Mutational analysis of a minibinder designed against Anaeromyxobacter chorismate mutase

The target is chorismate mutase from Anaeromyxobacter, and the sequence used may represent a single domain of the protein.

Target sequence: MRGIRGATQIDANSVLAMEDGVAELCHAINDANGITQDEIVWAIFTVTHDLDADFPARAARVKGGWDRVPMICSREVPVPGSLPRTVRVLAHVDSGTPADARHVYLRGAKVLRPDLHK

Starting binder sequence: GLKVNVKIDIDKDKLYVFIEVENEGESEEEFEKKLQKLEDWGEKQGYKALTYKNVVGLSIDANGDLEKAQKEFDKAFAAFKAAQ

Structure prediction before any mutation:
Amino acid sequence: MRGIRGATQIDANSVLAMEDGVAELCHAINDANGITQDEIVWAIFTVTHDLDADFPARAARVKGGWDRVPMICSREVPVPGSLPRTVRVLAHVDSGTPADARHVYLRGAKVLRPDLHK
Amino acid sequence: GLKVNVKIDIDKDKLYVFIEVENEGESEEEFEKKLQKLEDWGEKQGYKALTYKNVVGLSIDANGDLEKAQKEFDKAFAAFKAAQ
């Protein structure tokens, strides 16, 4: 079992932008870790306070291919100066193949973990 | 000057520094040069650096001593800012 972290930056506070960003993030997590949704035990999404047009878990169900994954959403800790329009996810994965977690940081969220992209 | 907002996160044996740079009325070209200068400075320190829009992110290996790594960053960054 392993925890997989992910993050991305949503282009705007809108349903369509949430769907696009979260779908990309979910697919990237599955691809990077070689998993399917059936190996995801649960996931928790957070959003920064400037994102209130949609639920990231809803976007994950309808566009991200995670329609059988138990998920909840929460607001992120509102530390001033933090990266805006950011969606984070923590997924608890139980796969039959041992592997190191491959954390996924997309779009503007890449600056949070430069070592994963250099 | 350089007007910035700095956040530091610690995860395992690394510092993750998040530097938000303010555009103080520069042209886009001048502002992009400012960001590139900061990213290049970070690489010269031996950090891994990435830029997105107005943010430069740094990853700093602490080599077993997080307090020393943070002191060295603080000193080097203060010197860089003073030279701007």

All structures and mutational effects described here come from computation, and none is an experimental measurement.

The first variant carries L50→Q and is predicted to stick to the target about as well as the starting design, which remains the incumbent. In the binder's third strand, L50 rests against target residues K110, P114, H117 and K118. Glutamine keeps P114 and picks up V111 but loses the rest. Its methylene groups may supply enough nonpolar surface to make this an even exchange in the starting design.

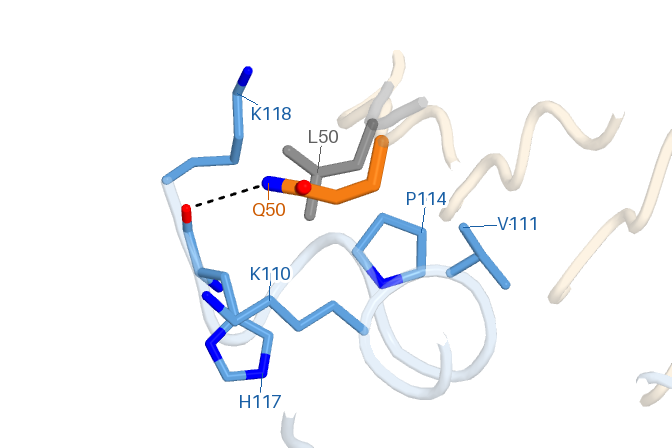
Binder mutation L50→Q beside target K110, V111, P114, H117 and K118, with the old side chain in gray, the new one in orange and the target's residues in blue. Only one of the repeated predictions is pictured each time, with dashes for its possible hydrogen bonds; the text follows the consensus of the predictions, so the two can differ.

K53→R is likely a large setback. K53 occupies a binder loop close to the like-charged R85 of the target. Arginine retains the positive charge on a bulkier group, which may aggravate the repulsion, but the variant cannot be placed reliably on the target, so this remains conjecture.

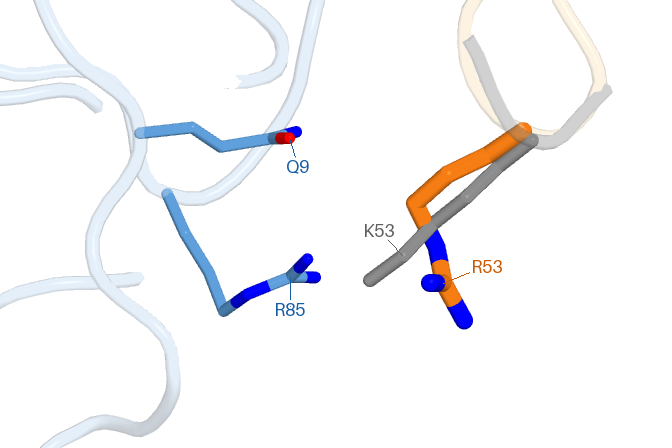
K53→R near target Q9 and R85, with the variant laid onto the earlier design's pose.

For the binder carrying Y16→F, the predicted association is disfavored relative to the incumbent. Y16, in the second strand, lies against target R113, P114 and D115 and forms a hydrogen bond with D115. Phenylalanine preserves the ring but lacks the hydroxyl, and no dependable binding mode emerges. The tyrosine's polar tip therefore appears to matter on this charged stretch of the target.

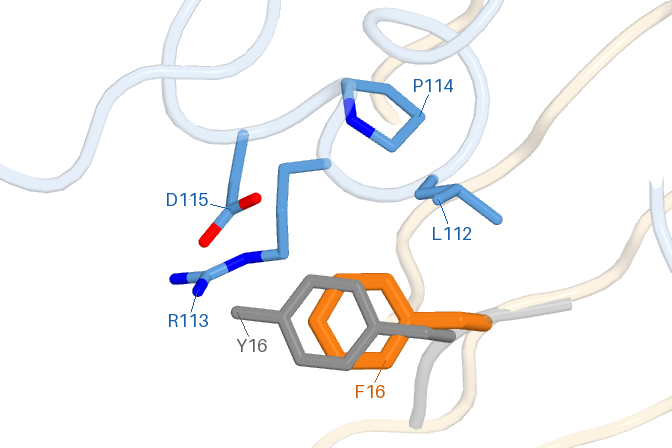
Y16→F beside target L112, R113, P114 and D115.

The binder bearing E39→D is expected to hold the target about as well as the incumbent and is not adopted. E39, in the first helix, only grazes target K118, and the shorter aspartate makes no lasting contact. The negative charge is conserved, and giving up so marginal a contact seems to cost little.

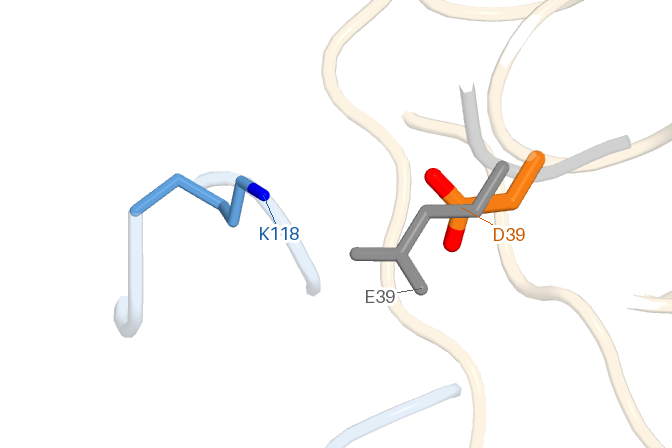
E39→D near target K118.

K7→L is likely an improvement, and this variant becomes the incumbent. In the first strand, K7 lies against target V79 and G81 and donates a hydrogen bond to the backbone of P80. Leucine gives up that bond but retains V79 and G81 and adds S82. Elsewhere, binder Y16 gains a hydrogen bond to target R113 and loses contact with P114, while binder D11 loses its salt bridge to R113. A compact hydrophobic side chain plausibly suits this uncharged target loop better than a flexible, charged one.

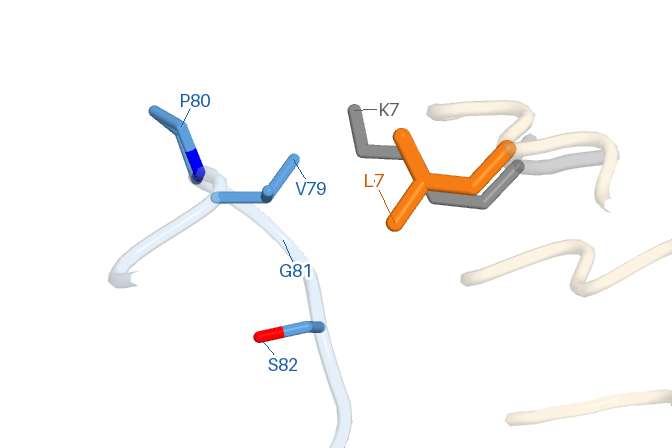
K7→L against target V79, P80, G81 and S82.

With N54→D, association with the target is predicted to be less favorable than for the incumbent. Neither the asparagine nor the aspartate at this binder loop position touches the target consistently, so the contacts do not explain the loss. The added charge might affect the loop itself.

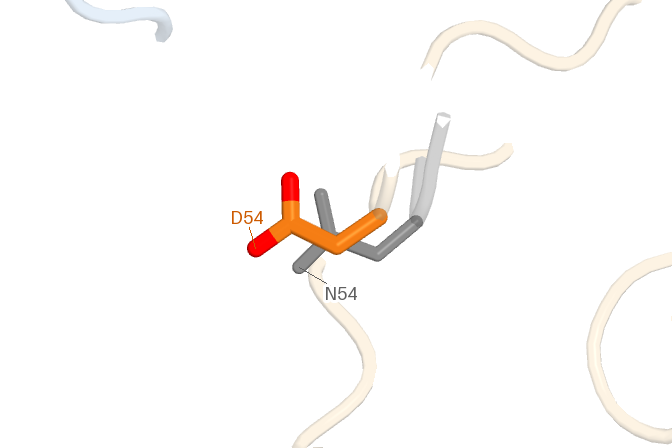
N54→D, with no target residue close enough to be drawn.

The binder bearing A49→V is predicted to stick far worse than the incumbent. A49, in the third strand, forms a hydrogen bond to target K118 through its backbone, and the valine variant finds no well-defined position on the target. Valine has the same backbone groups, so its branched side chain may instead crowd its neighbors and displace the strand.

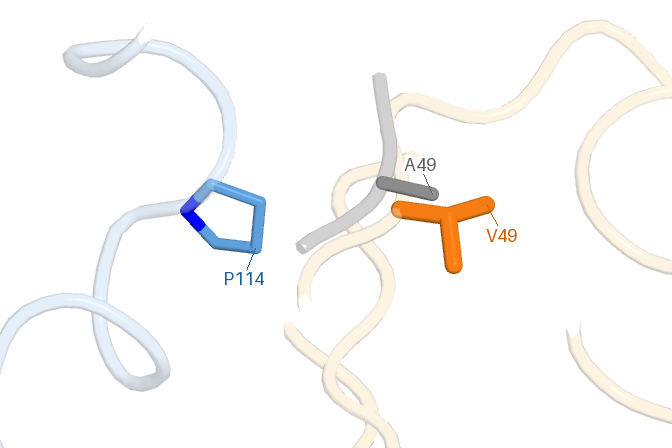
A49→V near target P114.

F18→Y is likely a wash, leaving the incumbent in place. At this stage F18, in the second strand, contacts target V111 and L112. Tyrosine stays against L112 and forms a hydrogen bond with its backbone but leaves V111, which binder L50 now touches. The new bond may merely offset the lost packing and the cost of removing water from a hydroxyl.

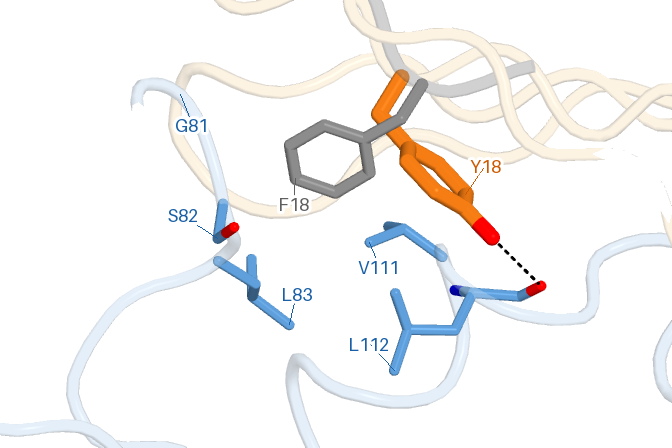
F18→Y beside target G81, S82, L83, V111 and L112.

For the binder carrying L50→M, the modelled association is weaker than the incumbent's. Methionine reaches the same target residues as leucine, namely K110, P114 and H117, but binder V55 loses its contact with target V111. Hydrophobicity alone thus seems insufficient at position 50, and the branched shape of leucine may help to seat the neighboring strand.

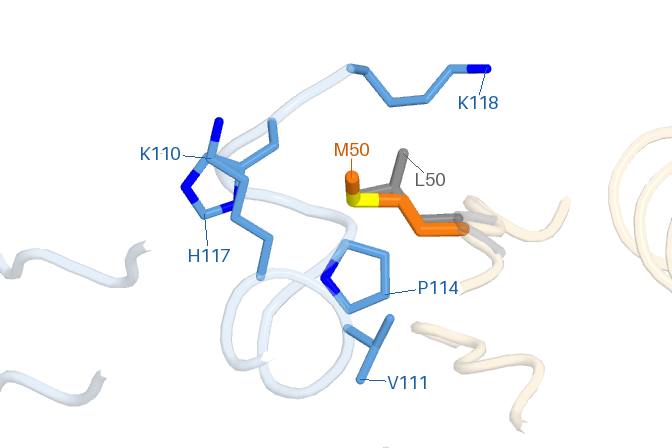
L50→M among target K110, V111, P114, H117 and K118.

The binder bearing E39→A is expected to adhere much more poorly than the incumbent. Alanine removes the carboxylate near target K118, and the complex is no longer modelled with confidence. The slight contact made by E39 hardly accounts for so large an effect. Since aspartate is tolerated here, albeit in the starting design, negative charge near K118 may matter more than direct contact.

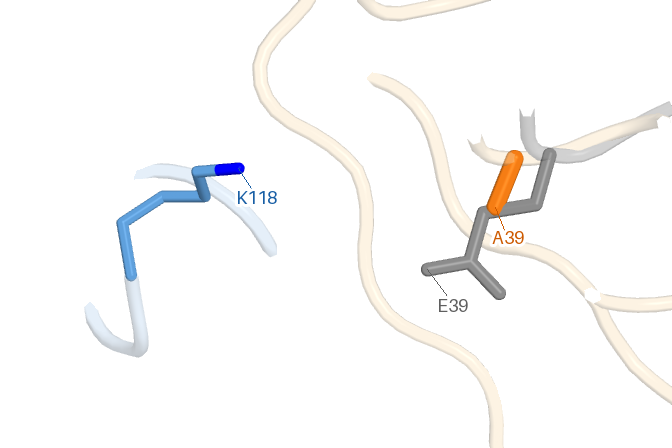
E39→A near target K118.

Q70→I is likely a major setback. Q70 lies in the binder's second helix and has no persistent contact with the target, yet the isoleucine variant lacks a reliable binding mode. The contacts offer no explanation, although a β-branched, nonpolar residue could disturb the helix or its packing within the binder.

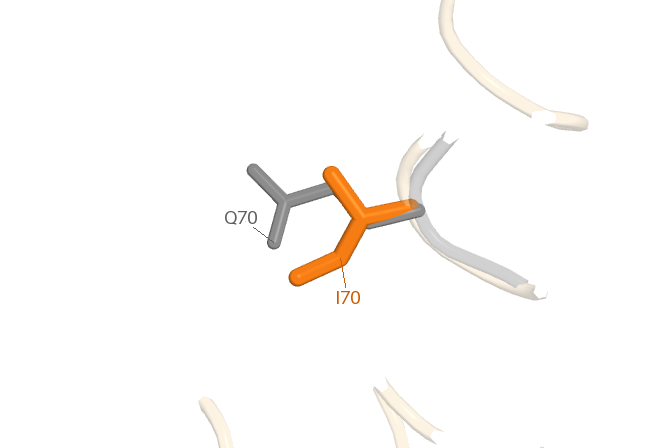
Q70→I, with the variant laid onto the earlier design's pose and no target residue close enough to be drawn.

For the binder carrying L58→I, the predicted association is favored over the incumbent's, and the mutation is carried forward alongside K7→L. Leucine and isoleucine at this position in the fourth strand both just brush target P114, so the gain is not evident from the contacts. Isoleucine generally favors β-strands and may steady this part of the sheet.

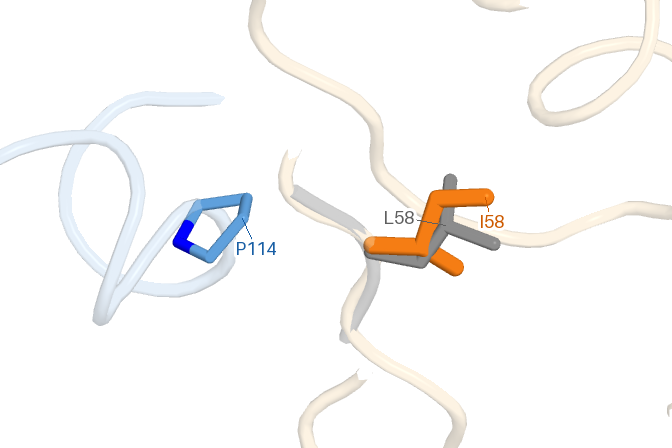
L58→I near target P114.

The binder bearing L50→Q, now in the presence of L7 and I58, is predicted to stick far worse than the incumbent. Leucine here contacts target K110 and P114, and glutamine retains both while adding V111, so no lost contact accounts for the decline. The same mutation is neutral in the starting design. One interpretation is that the improved binder depends more on an exact nonpolar fit at this site; in any case, tolerance in one background does not guarantee it in another.

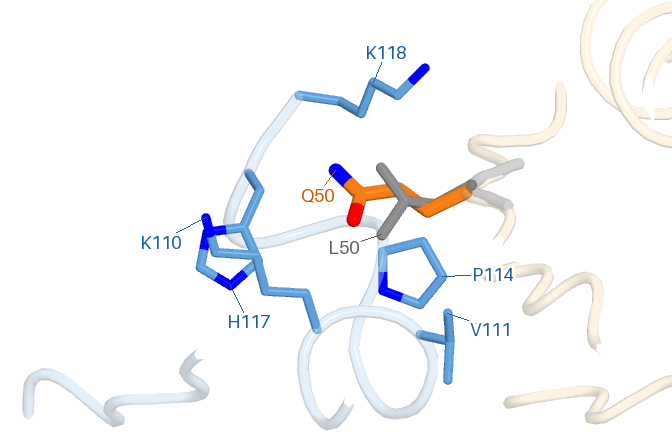
L50→Q in the binder containing L7 and I58, among target K110, V111, P114, H117 and K118.

Y52→L is likely a severe setback. Y52, in the third strand, lies against target G108, and with leucine the binder's placement becomes uncertain. Glycine has no side chain and leaves the helix backbone exposed, which a flat aromatic ring may cover better than a shorter, branched group can.

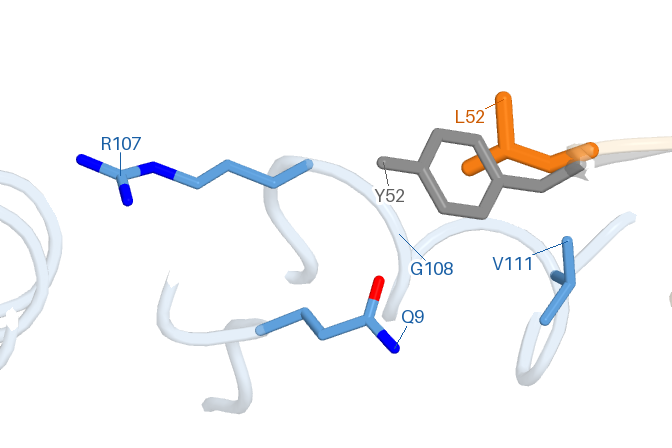
Y52→L beside target Q9, R107, G108 and V111.

With Y52→R, the computed association is strongly disfavored relative to the incumbent. Arginine also removes the ring from target G108 and gives no trustworthy model of the complex. Its positive charge may be unwelcome near target R107 and K110, but uncharged leucine fares badly too, which points to loss of the tyrosine as the common cause.

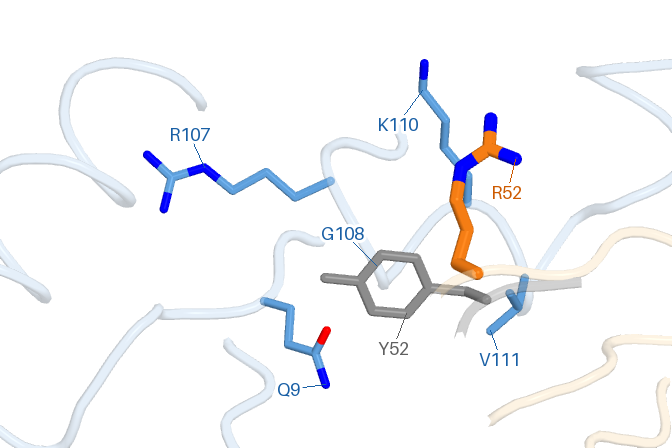
Y52→R beside target Q9, R107, G108, K110 and V111.

The binder bearing V55→H is expected to hold the target about as well as the incumbent, and valine is retained. V55, in the fourth strand, contacts target V111, whereas histidine leans on L83 instead. Trading one hydrophobic partner for another appears to leave the balance unchanged.

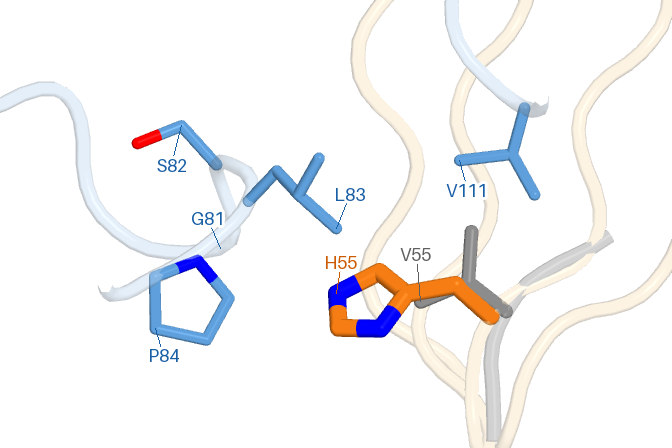
V55→H beside target G81, S82, L83, P84 and V111.

L50→P is likely a large step backward. The leucine that meets target K110 and P114 is removed, and no convincing bound arrangement remains. Proline lacks a backbone amide hydrogen and fits poorly in β-strands, so it probably also distorts the segment in which binder K48, A49 and Y52 face the target.

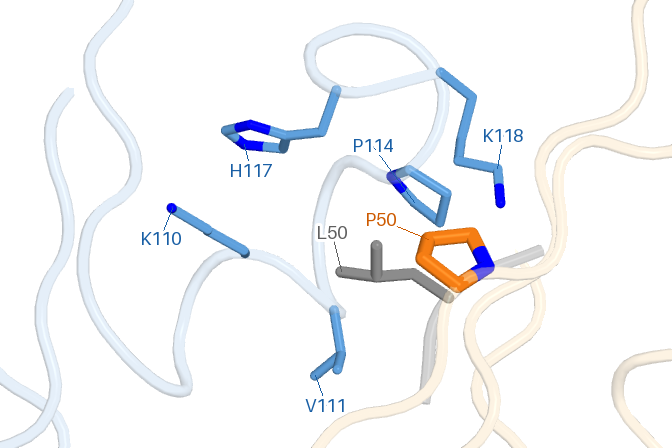
L50→P near target K110, V111, P114, H117 and K118, with the variant laid onto the earlier design's pose.

For the binder carrying F18→V, association is predicted to be more favorable than for the incumbent, and this variant takes its place. F18 by now contacts target S82, L83, V111 and L112, whereas valine only skims L112. Meanwhile, binder V55 gains contact with target L83. Given that tyrosine is no better than phenylalanine, a large ring seems unnecessary here, and a small, strand-favoring residue may let its neighbors settle against the target. More contact at a single position need not make a better design.

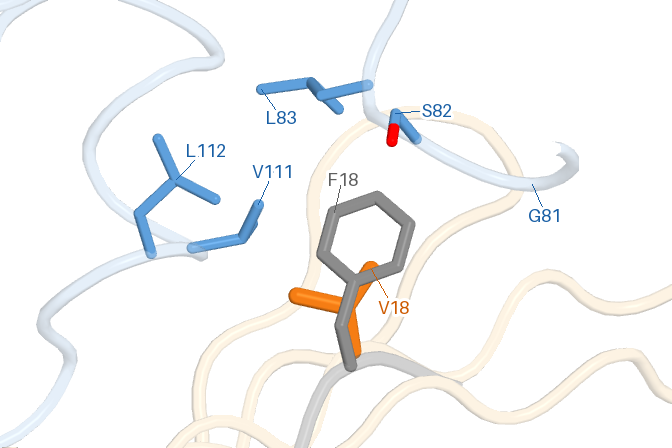
F18→V beside target G81, S82, L83, V111 and L112.

The binder bearing Y16→W is predicted to stick far worse than the incumbent and is set aside. Tryptophan keeps the contacts with target R113 and D115 and adds P114, but loses the hydrogen bond to D115. Binder S59 also loses both its packing against D115 and its hydrogen bond to that residue's backbone. As with phenylalanine, the missing hydroxyl is a likely cause, and the larger ring may additionally hold S59 away from the target.

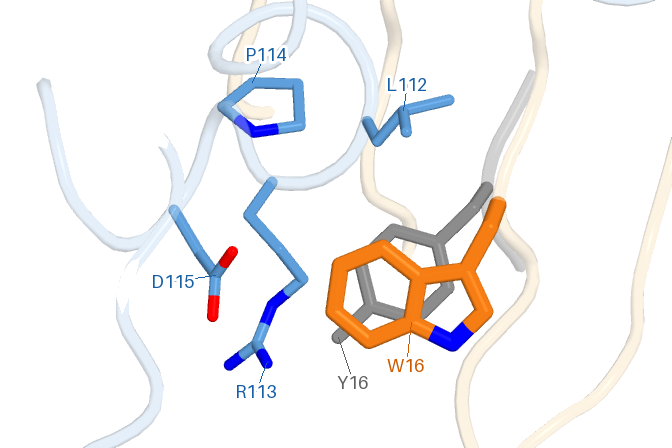
Y16→W beside target L112, R113, P114 and D115.

The best design overall combines K7→L, L58→I and F18→V. Its interface is modelled with confidence, and its predicted binding is far better than that of the starting design.

Final binder sequence: GLKVNVLIDIDKDKLYVVIEVENEGESEEEFEKKLQKLEDWGEKQGYKALTYKNVVGISIDANGDLEKAQKEFDKAFAAFKAAQ

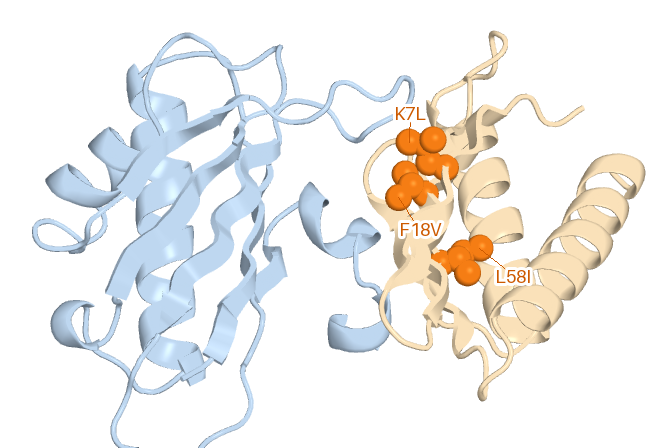
The whole final complex, with the target in pale blue, the binder in pale orange and the side chains that differ from the start as orange spheres.

For this target, the predictions favor a binder whose strands cover the segment from G108 to K118 and the loop from V79 to L83. At the loop, they favor leucine over lysine at binder position 7, while V55 contacts target L83 and V111. Along the longer segment, they favor tyrosine at binder position 52 over target G108, leucine at position 50 against K110 and P114, and tyrosine at position 16 to form a hydrogen bond with D115. Valine at position 18 and isoleucine at position 58 are preferred even though they scarcely reach the target.

Polar contacts complete the modelled interface. Target D115 pairs with binder K14 and bonds through its backbone to S59, and target R5 pairs with binder D11. Target K118 meets binder K48, bonds to the backbone of A49 and forms salt bridges with E39 and E43. Of these binder residues, only E39 and A49 are tested by mutation, and the results suggest keeping position 39 acidic and position 49 small.

The predictions disfavor phenylalanine or tryptophan at binder position 16, leucine or arginine at 52, and methionine, proline or, in the improved binder, glutamine at 50. They also argue against arginine at position 53, near target R85, and against N54→D and Q70→I, which are computed to weaken binding from positions that make no regular contact with the target.